Designing a minibinder against phasin protein

How does a small protein hold on to a helical surface made largely of leucine, methionine and alanine, with only scattered polar groups? That is the problem posed by this site on phasin protein. Nonpolar side chains offer few directional bonds, so a partner must match their shape while accommodating the polar groups between them.

The target sequence is: MNQTNDALEQMAKLVTANTKAMSALGAQAMVLGKFRDAALPHLTALQRAGIARAFRQGIEETMSLMDDVPLPAEYHSAMLELTNVILATLGPSRASPL

The starting binder, 72 residues long, is: SMTIEELVQRIKDLSALANAKKQEWKDAIDKMLKDGDFTQATFDKIDNIFDQHVAASFALQETFEKLKEAVS

Predicted structure:
């Protein structure tokens, strides 16, 4: 096999993986930016920190109770993803449904 | 202009950098959520890491275009 063509194919795989990662992160970054722009003008930093801290604490207590329950990896991953979306939305003093 | 071997090494380095910034971005968000630190300063830090990931990604894609030209 031509070593130059083999190298080109290997580098193309790295670029493809990077394009997929950039698209996924870009979508998540856009969502986070829309939440920030909508939420921050309505709240003080103290209010945002207090609410997010209380919500995170509640989720952590629930996860501690779940440590003795056999759950698929997808359950834990999905719970963290939704928790992160809610915390990103709730950075202000009010809850936003998802 | 860069040799084929230099272009290949640059692509590998940029891929590693983009992956490291992706992980830094995810870690910074996780830390923000765990600490409850929803300040403009923290959001700006997270945005800066994302910008570095994008910059590395664009440089990676640009370098790959140069590699394709050098091989053709």
């Amino acid at each position: 096999m031509n070593q130059t063509n083999d190298a080109l194919e290997q580098m193309a795989k790295l670029v493809t993986a990077n394009t997929k990662a950039m698209s996924a992160l870009g979508a998540q970054a856009m969502v986070l930016g829309k939440f920030r722009d909508a939420a921050l003008p309505h709240l003080t930093a103290l209010q945002r920190a207090g609410i997010a801290r209380a919500f995170r604490q509640g989720i952590e207590e629930t996860m501690s109770l779940m440590d003795d329950v056999p759950l698929p990896a997808e359950y834990h991953s999905a719970m963290l993803e939704l928790t992160n979306v809610i915390l990103a939305t709730l950075g202000p003093s009010r809850a936003s449904p998802l | 202009s860069m040799t084929i071997e230099e272009l290949v090494q640059r692509i590998k380095d940029l891929s590693a950098l983009a992956n490291a910034k992706k992980q830094e971005w995810k870690d910074a968000i996780d830390k923000m959520l765990k600490d409850g630190d929803f300040t403009q300063a923290t959001f700006d830090k997270i945005d800066n890491i994302f910008d570095q990931h994008v910059a590395a990604s664009f440089a990676l894609q640009e370098t790959f275009e140069k590699l394709k030209e050098a091989v053709s």

All structures and binding effects described here are computed, and none is measured. Each round edits the running best, which changes only when a variant is predicted to bind better.

We begin with tyrosine in place of Phe43, which sits on the binder's second helix against target Leu32, Arg36 and Leu40. Is this variant a poorer binder than the starting design? Yes, it is predicted to be far poorer. No reliable bound arrangement emerges, so we can only suspect that the added hydroxyl fits badly here.

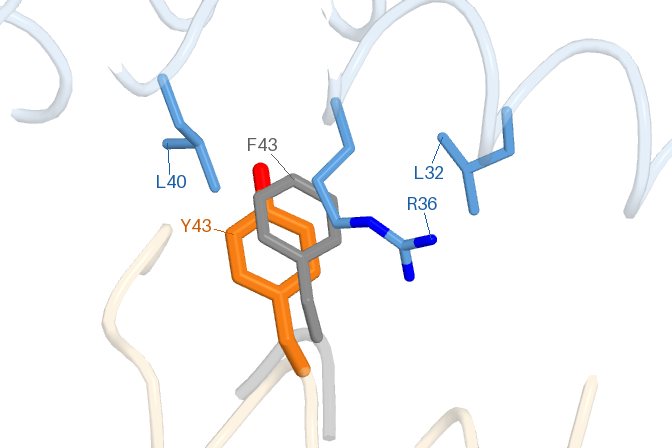
Tyrosine (orange) in place of Phe43 (gray), overlaid on the earlier pose, with target Leu32, Arg36 and Leu40 in blue. Each close-up shows one of several predicted models, with close polar atoms joined by dashes; the text follows the consensus of the predictions, so the two can differ.

Take tyrosine in place of Lys34, a first-helix residue with no lasting target contact. Could this cost the binder some of its grip? No, the modelled grip stays about as before. Tyrosine also fails to engage the target, which probably explains the indifference.

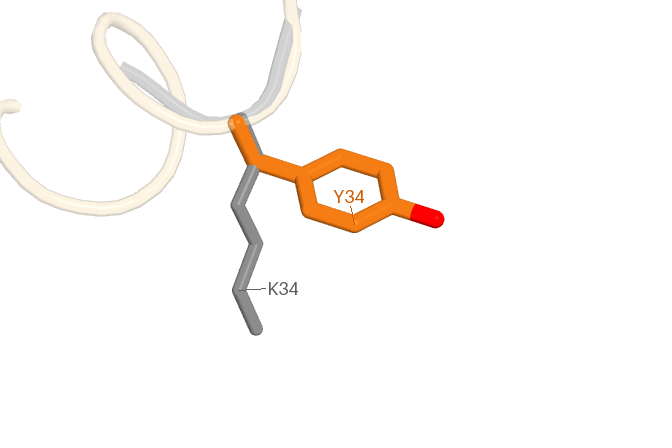
Tyrosine in place of Lys34, with the old binder overlaid on the new pose and no target residue near enough to draw.

Now put tyrosine in place of Phe50, which lies on the second helix against target Leu25, Gly26 and Ala29. How does the binder compare with the running best? It is predicted to bind better, and the edit is kept. The ring retains the same partners, so the contacts alone do not explain the gain.

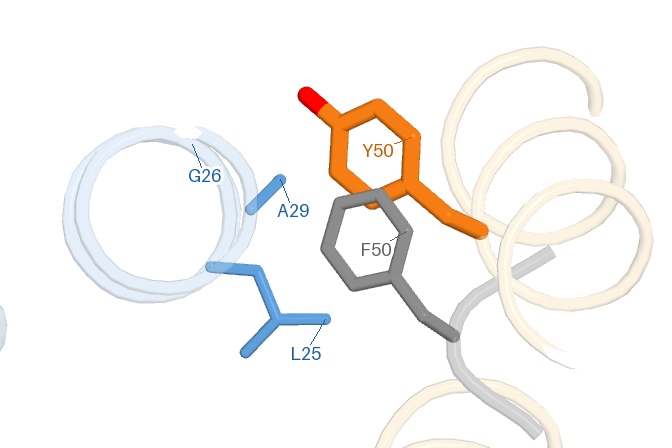
Tyrosine in place of Phe50, beside target Leu25, Gly26 and Ala29.

Consider methionine in place of Phe43, whose ring now touches target Leu32, Phe35, Arg36 and Leu40. Is this an improvement? No, the prediction is a regression. Methionine loses target Leu40, although it gains a backbone hydrogen bond with Arg36, and binder Met32 meets target Leu32. A flexible chain may fill this space less well than phenylalanine.

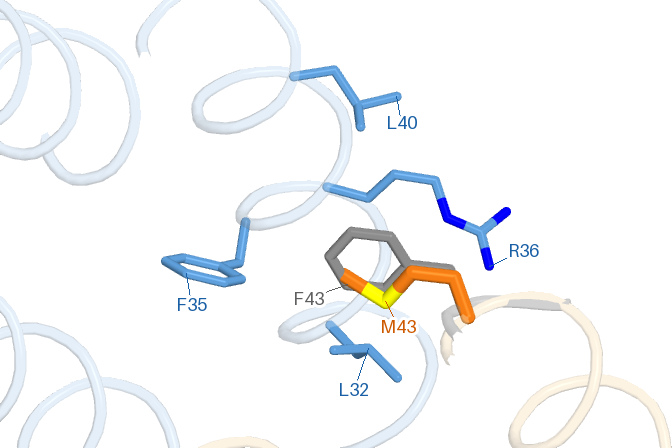
Methionine in place of Phe43, with target Leu32, Phe35, Arg36 and Leu40.

Two second-helix edits come together: valine in place of Leu60, which touches target Asn18, and tyrosine in place of Phe64, which touches target Leu8, Met11, Ala12 and Val15. Is this a poorer binder? Yes, far poorer in the prediction. Both positions keep their partners, while binder Ser57 gains a backbone hydrogen bond with target Asn18 and binder Ser15 loses target Leu14. The shorter branch or the added hydroxyl could be responsible, but this round cannot separate them.

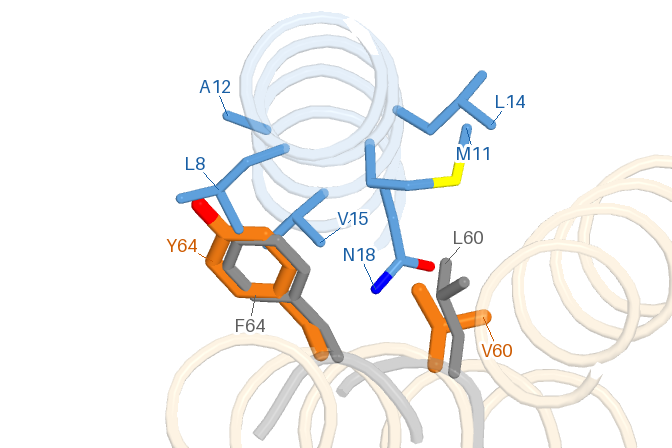
Valine in place of Leu60 and tyrosine in place of Phe64, with target Leu8, Met11, Ala12, Leu14, Val15 and Asn18.

Next is phenylalanine in place of His53, a second-helix residue resting on target Leu25. Could this weaken the grip? No, the predicted grip tightens, and the edit is carried forward. The new ring reaches target Ala21 and Met22 as well as Leu25, and likely suits this greasy patch better than polar histidine does.

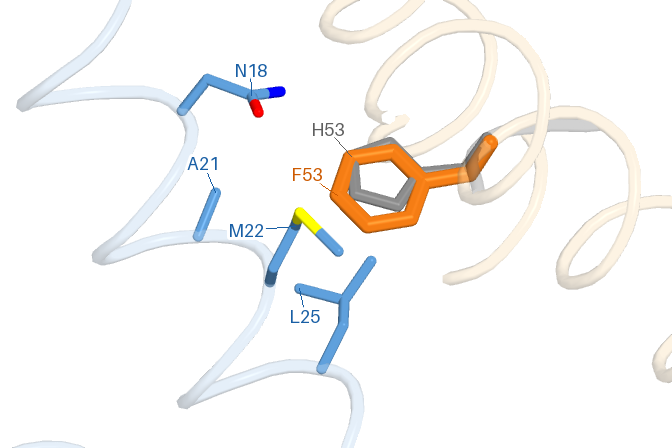
Phenylalanine in place of His53, near target Asn18, Ala21, Met22 and Leu25.

On the binder's first helix, Lys26 hydrogen-bonds to target Gln28. With tyrosine in place of Lys26, how does binding compare? It is computed to be comparable, so lysine stays. Tyrosine also bonds to target Gln28 and lies against it and Leu25, but the extra contact apparently adds little.

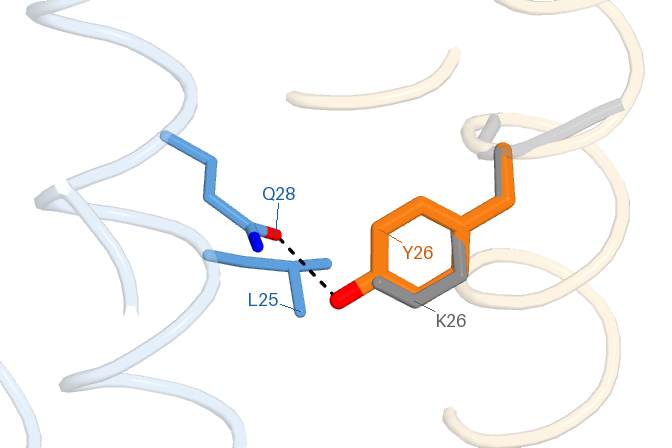
Tyrosine in place of Lys26, beside target Leu25 and Gln28.

Try leucine in place of Phe64, the ring covering target Leu8, Met11, Ala12 and Val15. Does binding improve? No, predicted binding is neither better nor worse, and phenylalanine stays. Leucine gives up target Leu8 but holds the rest, while binder Leu60 picks up target Val15. A sizeable aliphatic group seems adequate here.

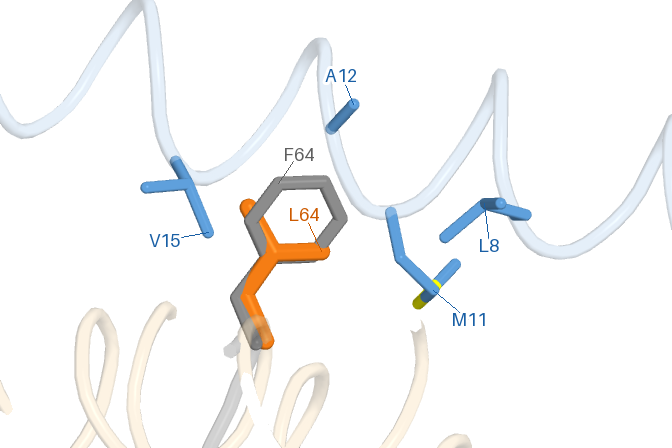
Leucine in place of Phe64, with target Leu8, Met11, Ala12 and Val15.

Another second-helix pair puts histidine in place of Gln61, which only grazes target Val15, Asn18, Thr19 and Met22, and alanine in place of Val71, which just brushes target Leu8. Is this variant a poorer binder? No, it is predicted to be better, and both edits are kept. His61 rests on target Val15 and hydrogen-bonds to Asn18, and Ala71 settles against target Leu8. Meanwhile binder Ile46 loses target Leu32, and binder Phe64 loses target Leu8. Firmer contacts may outweigh those losses, though neither edit can claim the credit alone.

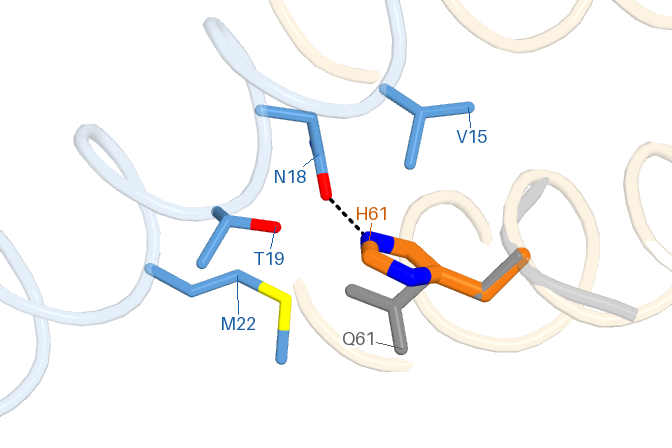
Histidine in place of Gln61, with target Val15, Asn18, Thr19 and Met22.

Midway along the second helix, binder Ser57 hydrogen-bonds to target Asn18 and touches Met22. Could arginine in place of Ser57 cost some grip? Yes, the modelled grip loosens greatly. No dependable complex is found, plausibly because a long, charged chain has too little room.

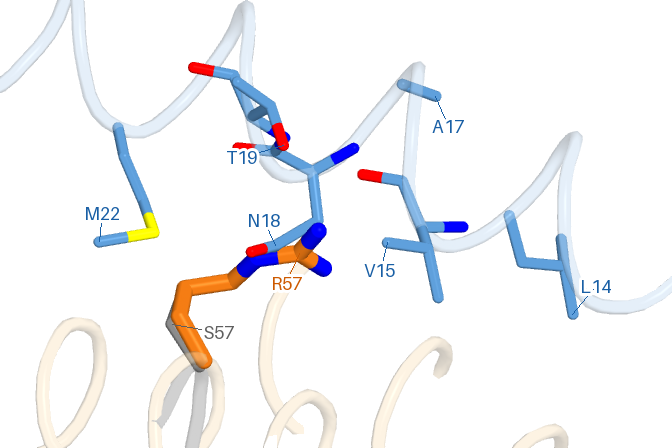
Arginine in place of Ser57, overlaid on the earlier pose near target Leu14, Val15, Asn18 and Met22.

With histidine in place of the same Ser57, how does the binder compare with the running best? It is predicted to bind worse. Histidine keeps the bond to target Asn18 and presses on Asn18 and Met22, but binder Val54 replaces binder Phe58 against that methionine. The shift suggests that extra bulk disturbs the fit.

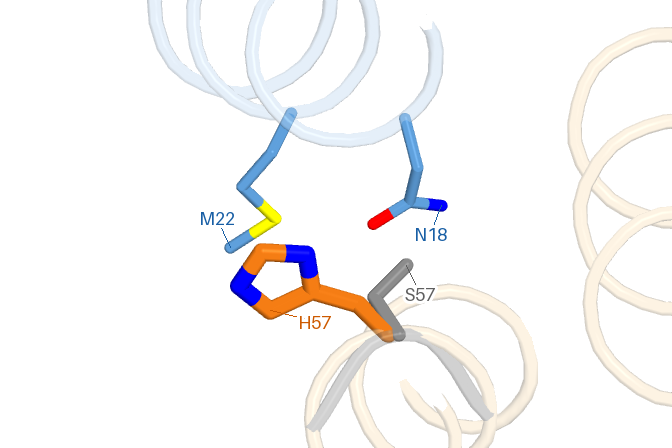
Histidine in place of Ser57, beside target Asn18 and Met22.

Farther along that helix comes isoleucine in place of Leu67, which contacts target Leu8 and Met11. Does this represent an improvement? No, a predicted regression. Isoleucine keeps only target Leu8, and binder Ser15 loses target Leu14. These side chains are isomers, so the position of the branch probably matters.

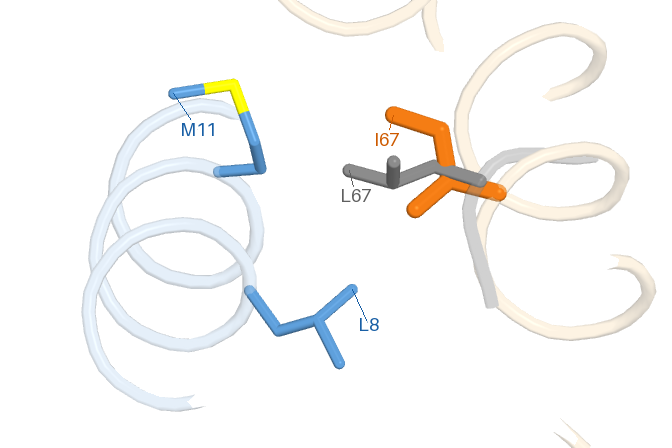
Isoleucine in place of Leu67, with target Leu8 and Met11.

Suppose we have lysine in place of Phe53, the ring on target Ala21, Met22 and Leu25. Is this a poorer binder? Yes, it is expected to be much poorer. The variant finds no convincing placement, consistent with the cost of bringing a charge onto a nonpolar patch.

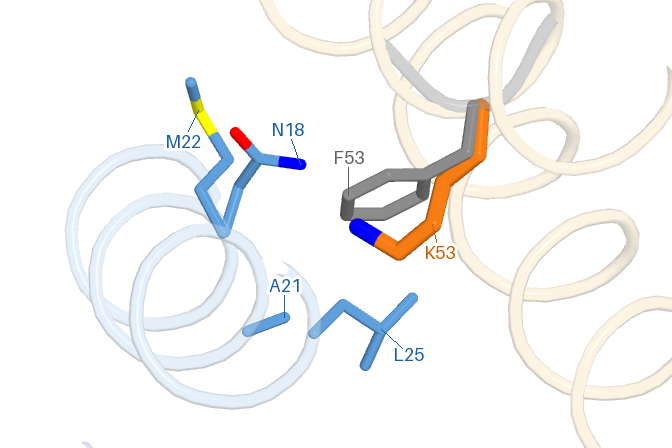
Lysine in place of Phe53, overlaid on the earlier pose with target Asn18, Ala21, Met22 and Leu25.

Now combine methionine in place of Phe43, currently against target Phe35, Arg36 and Leu40, with phenylalanine in place of Ala71, against target Leu8. Could the pair cost some grip? Yes, the computed grip loosens. Met43 trades target Leu40 for Leu32, Phe71 touches target Thr4 and Leu8, and binder Phe64 regains target Leu8. Methionine alone was unfavorable earlier, making it the likelier cause, but the effect of Phe71 is not isolated.

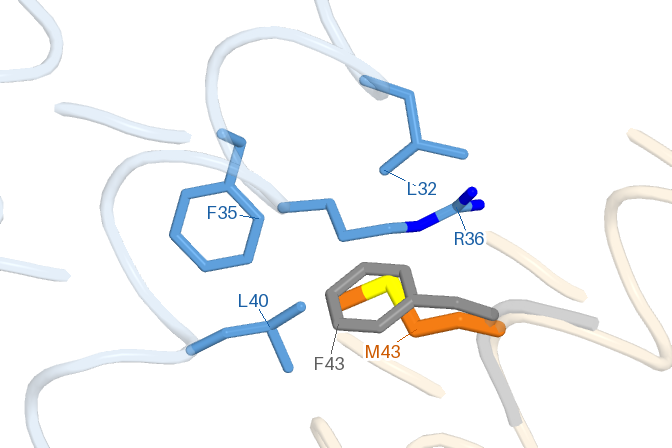
Methionine in place of Phe43, among target Leu32, Phe35, Arg36 and Leu40.

Back on the first helix, we put arginine in place of Ser15, which touches target Leu14. How does binding compare? It is predicted to be worse. Arginine still touches target Leu14, so the contacts leave the loss unexplained, though a charge beside leucine may be awkward.

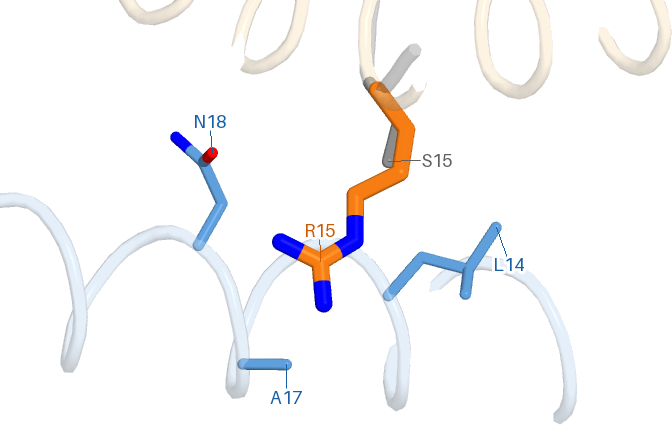
Arginine in place of Ser15, near target Leu14, Ala17 and Asn18.

What about aspartate in place of Phe43, the neighbor of target Phe35, Arg36 and Leu40: does it improve binding? No, modelled binding declines. Aspartate forms a salt bridge with target Arg36 but abandons Phe35 and Leu40, while binder Met32 meets target Leu32. The charge pair apparently cannot repay the lost nonpolar contact.

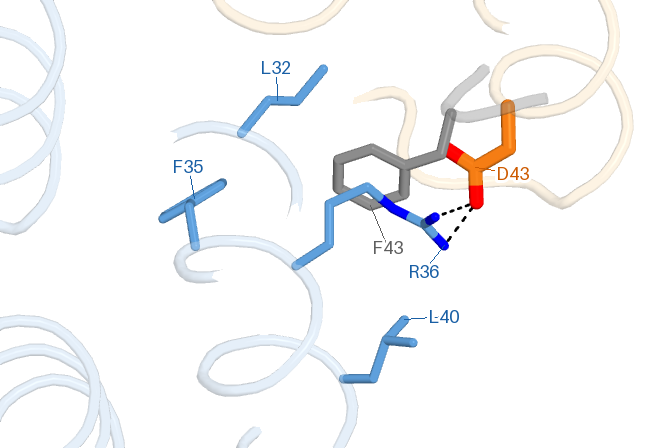
Aspartate in place of Phe43, with target Leu32, Phe35, Arg36 and Leu40.

Take threonine in place of Val8, a first-helix residue leaning on target Met11. Is this a poorer binder? No, it is predicted to be roughly equivalent, and valine stays. Threonine preserves the contact, probably because its shape is so similar.

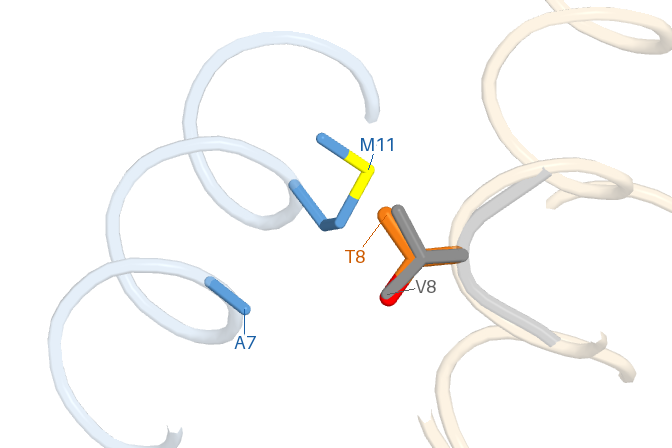
Threonine in place of Val8, beside target Ala7 and Met11.

Binder Leu60 lies against target Asn18. Could glycine in place of Leu60 cost some grip? Yes, the predicted grip loosens sharply, with no trustworthy bound structure. Glycine removes the side chain and tends to destabilize helices, and either effect could contribute.

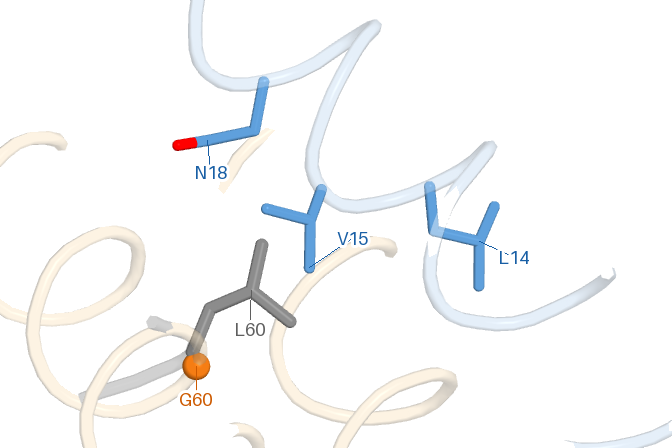
Glycine in place of Leu60, overlaid on the earlier pose with target Leu14, Val15 and Asn18.

Consider valine in place of Phe64, which now covers target Met11, Ala12 and Val15. How does this compare with the running best? It is predicted to bind far worse, and its position on the target is uncertain. Since leucine was tolerated, the likely trouble is valine's shorter reach or its poorer fit to a helix.

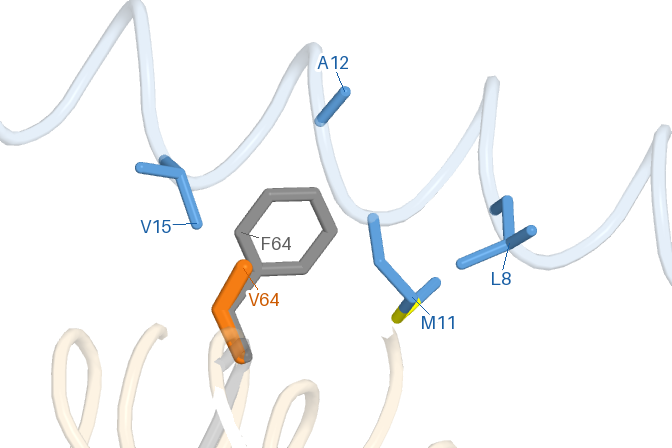
Valine in place of Phe64, overlaid on the earlier pose with target Leu8, Met11, Ala12 and Val15.

The best design overall carries Tyr50, Phe53, His61 and Ala71. Its interface is modelled with confidence, and it is predicted to bind far better than the start.

Its sequence is: SMTIEELVQRIKDLSALANAKKQEWKDAIDKMLKDGDFTQATFDKIDNIYDQFVAASFALHETFEKLKEAAS

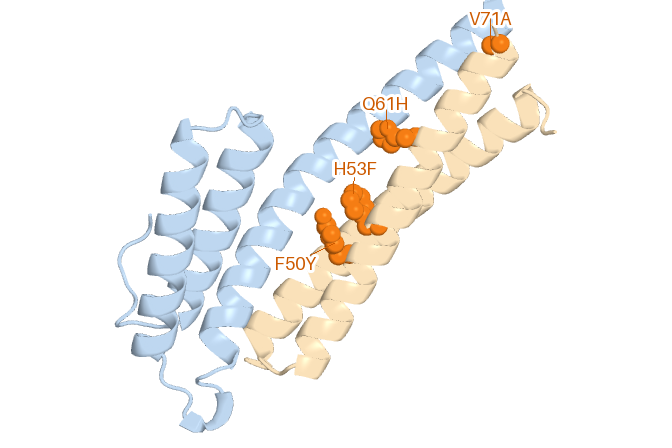
The final complex, with the target pale blue, the binder pale orange and the side chains that differ from the start as orange spheres.

So what does this target want? The predictions favor well-fitted side chains along the binder's second helix: phenylalanine at 43 against target Phe35 and Leu40, tyrosine at 50 over target Leu25, Gly26 and Ala29, and phenylalanine at 53 on target Ala21, Met22 and Leu25. They favor leucine at 60 and 67, and phenylalanine or leucine at 64. Among the polar contacts, a small serine at 57 bonds to target Asn18, as does His61, which is favored jointly with Ala71. Binder Asp47 pairs with target Arg36, though no edit tests its worth.

The predictions argue against bulk at binder position 57, positive charge at 15 or 53, glycine at 60, valine at 64 and isoleucine at 67. They also treat each aromatic site separately: the hydroxyl that is favored at 50 is strongly disfavored at 43.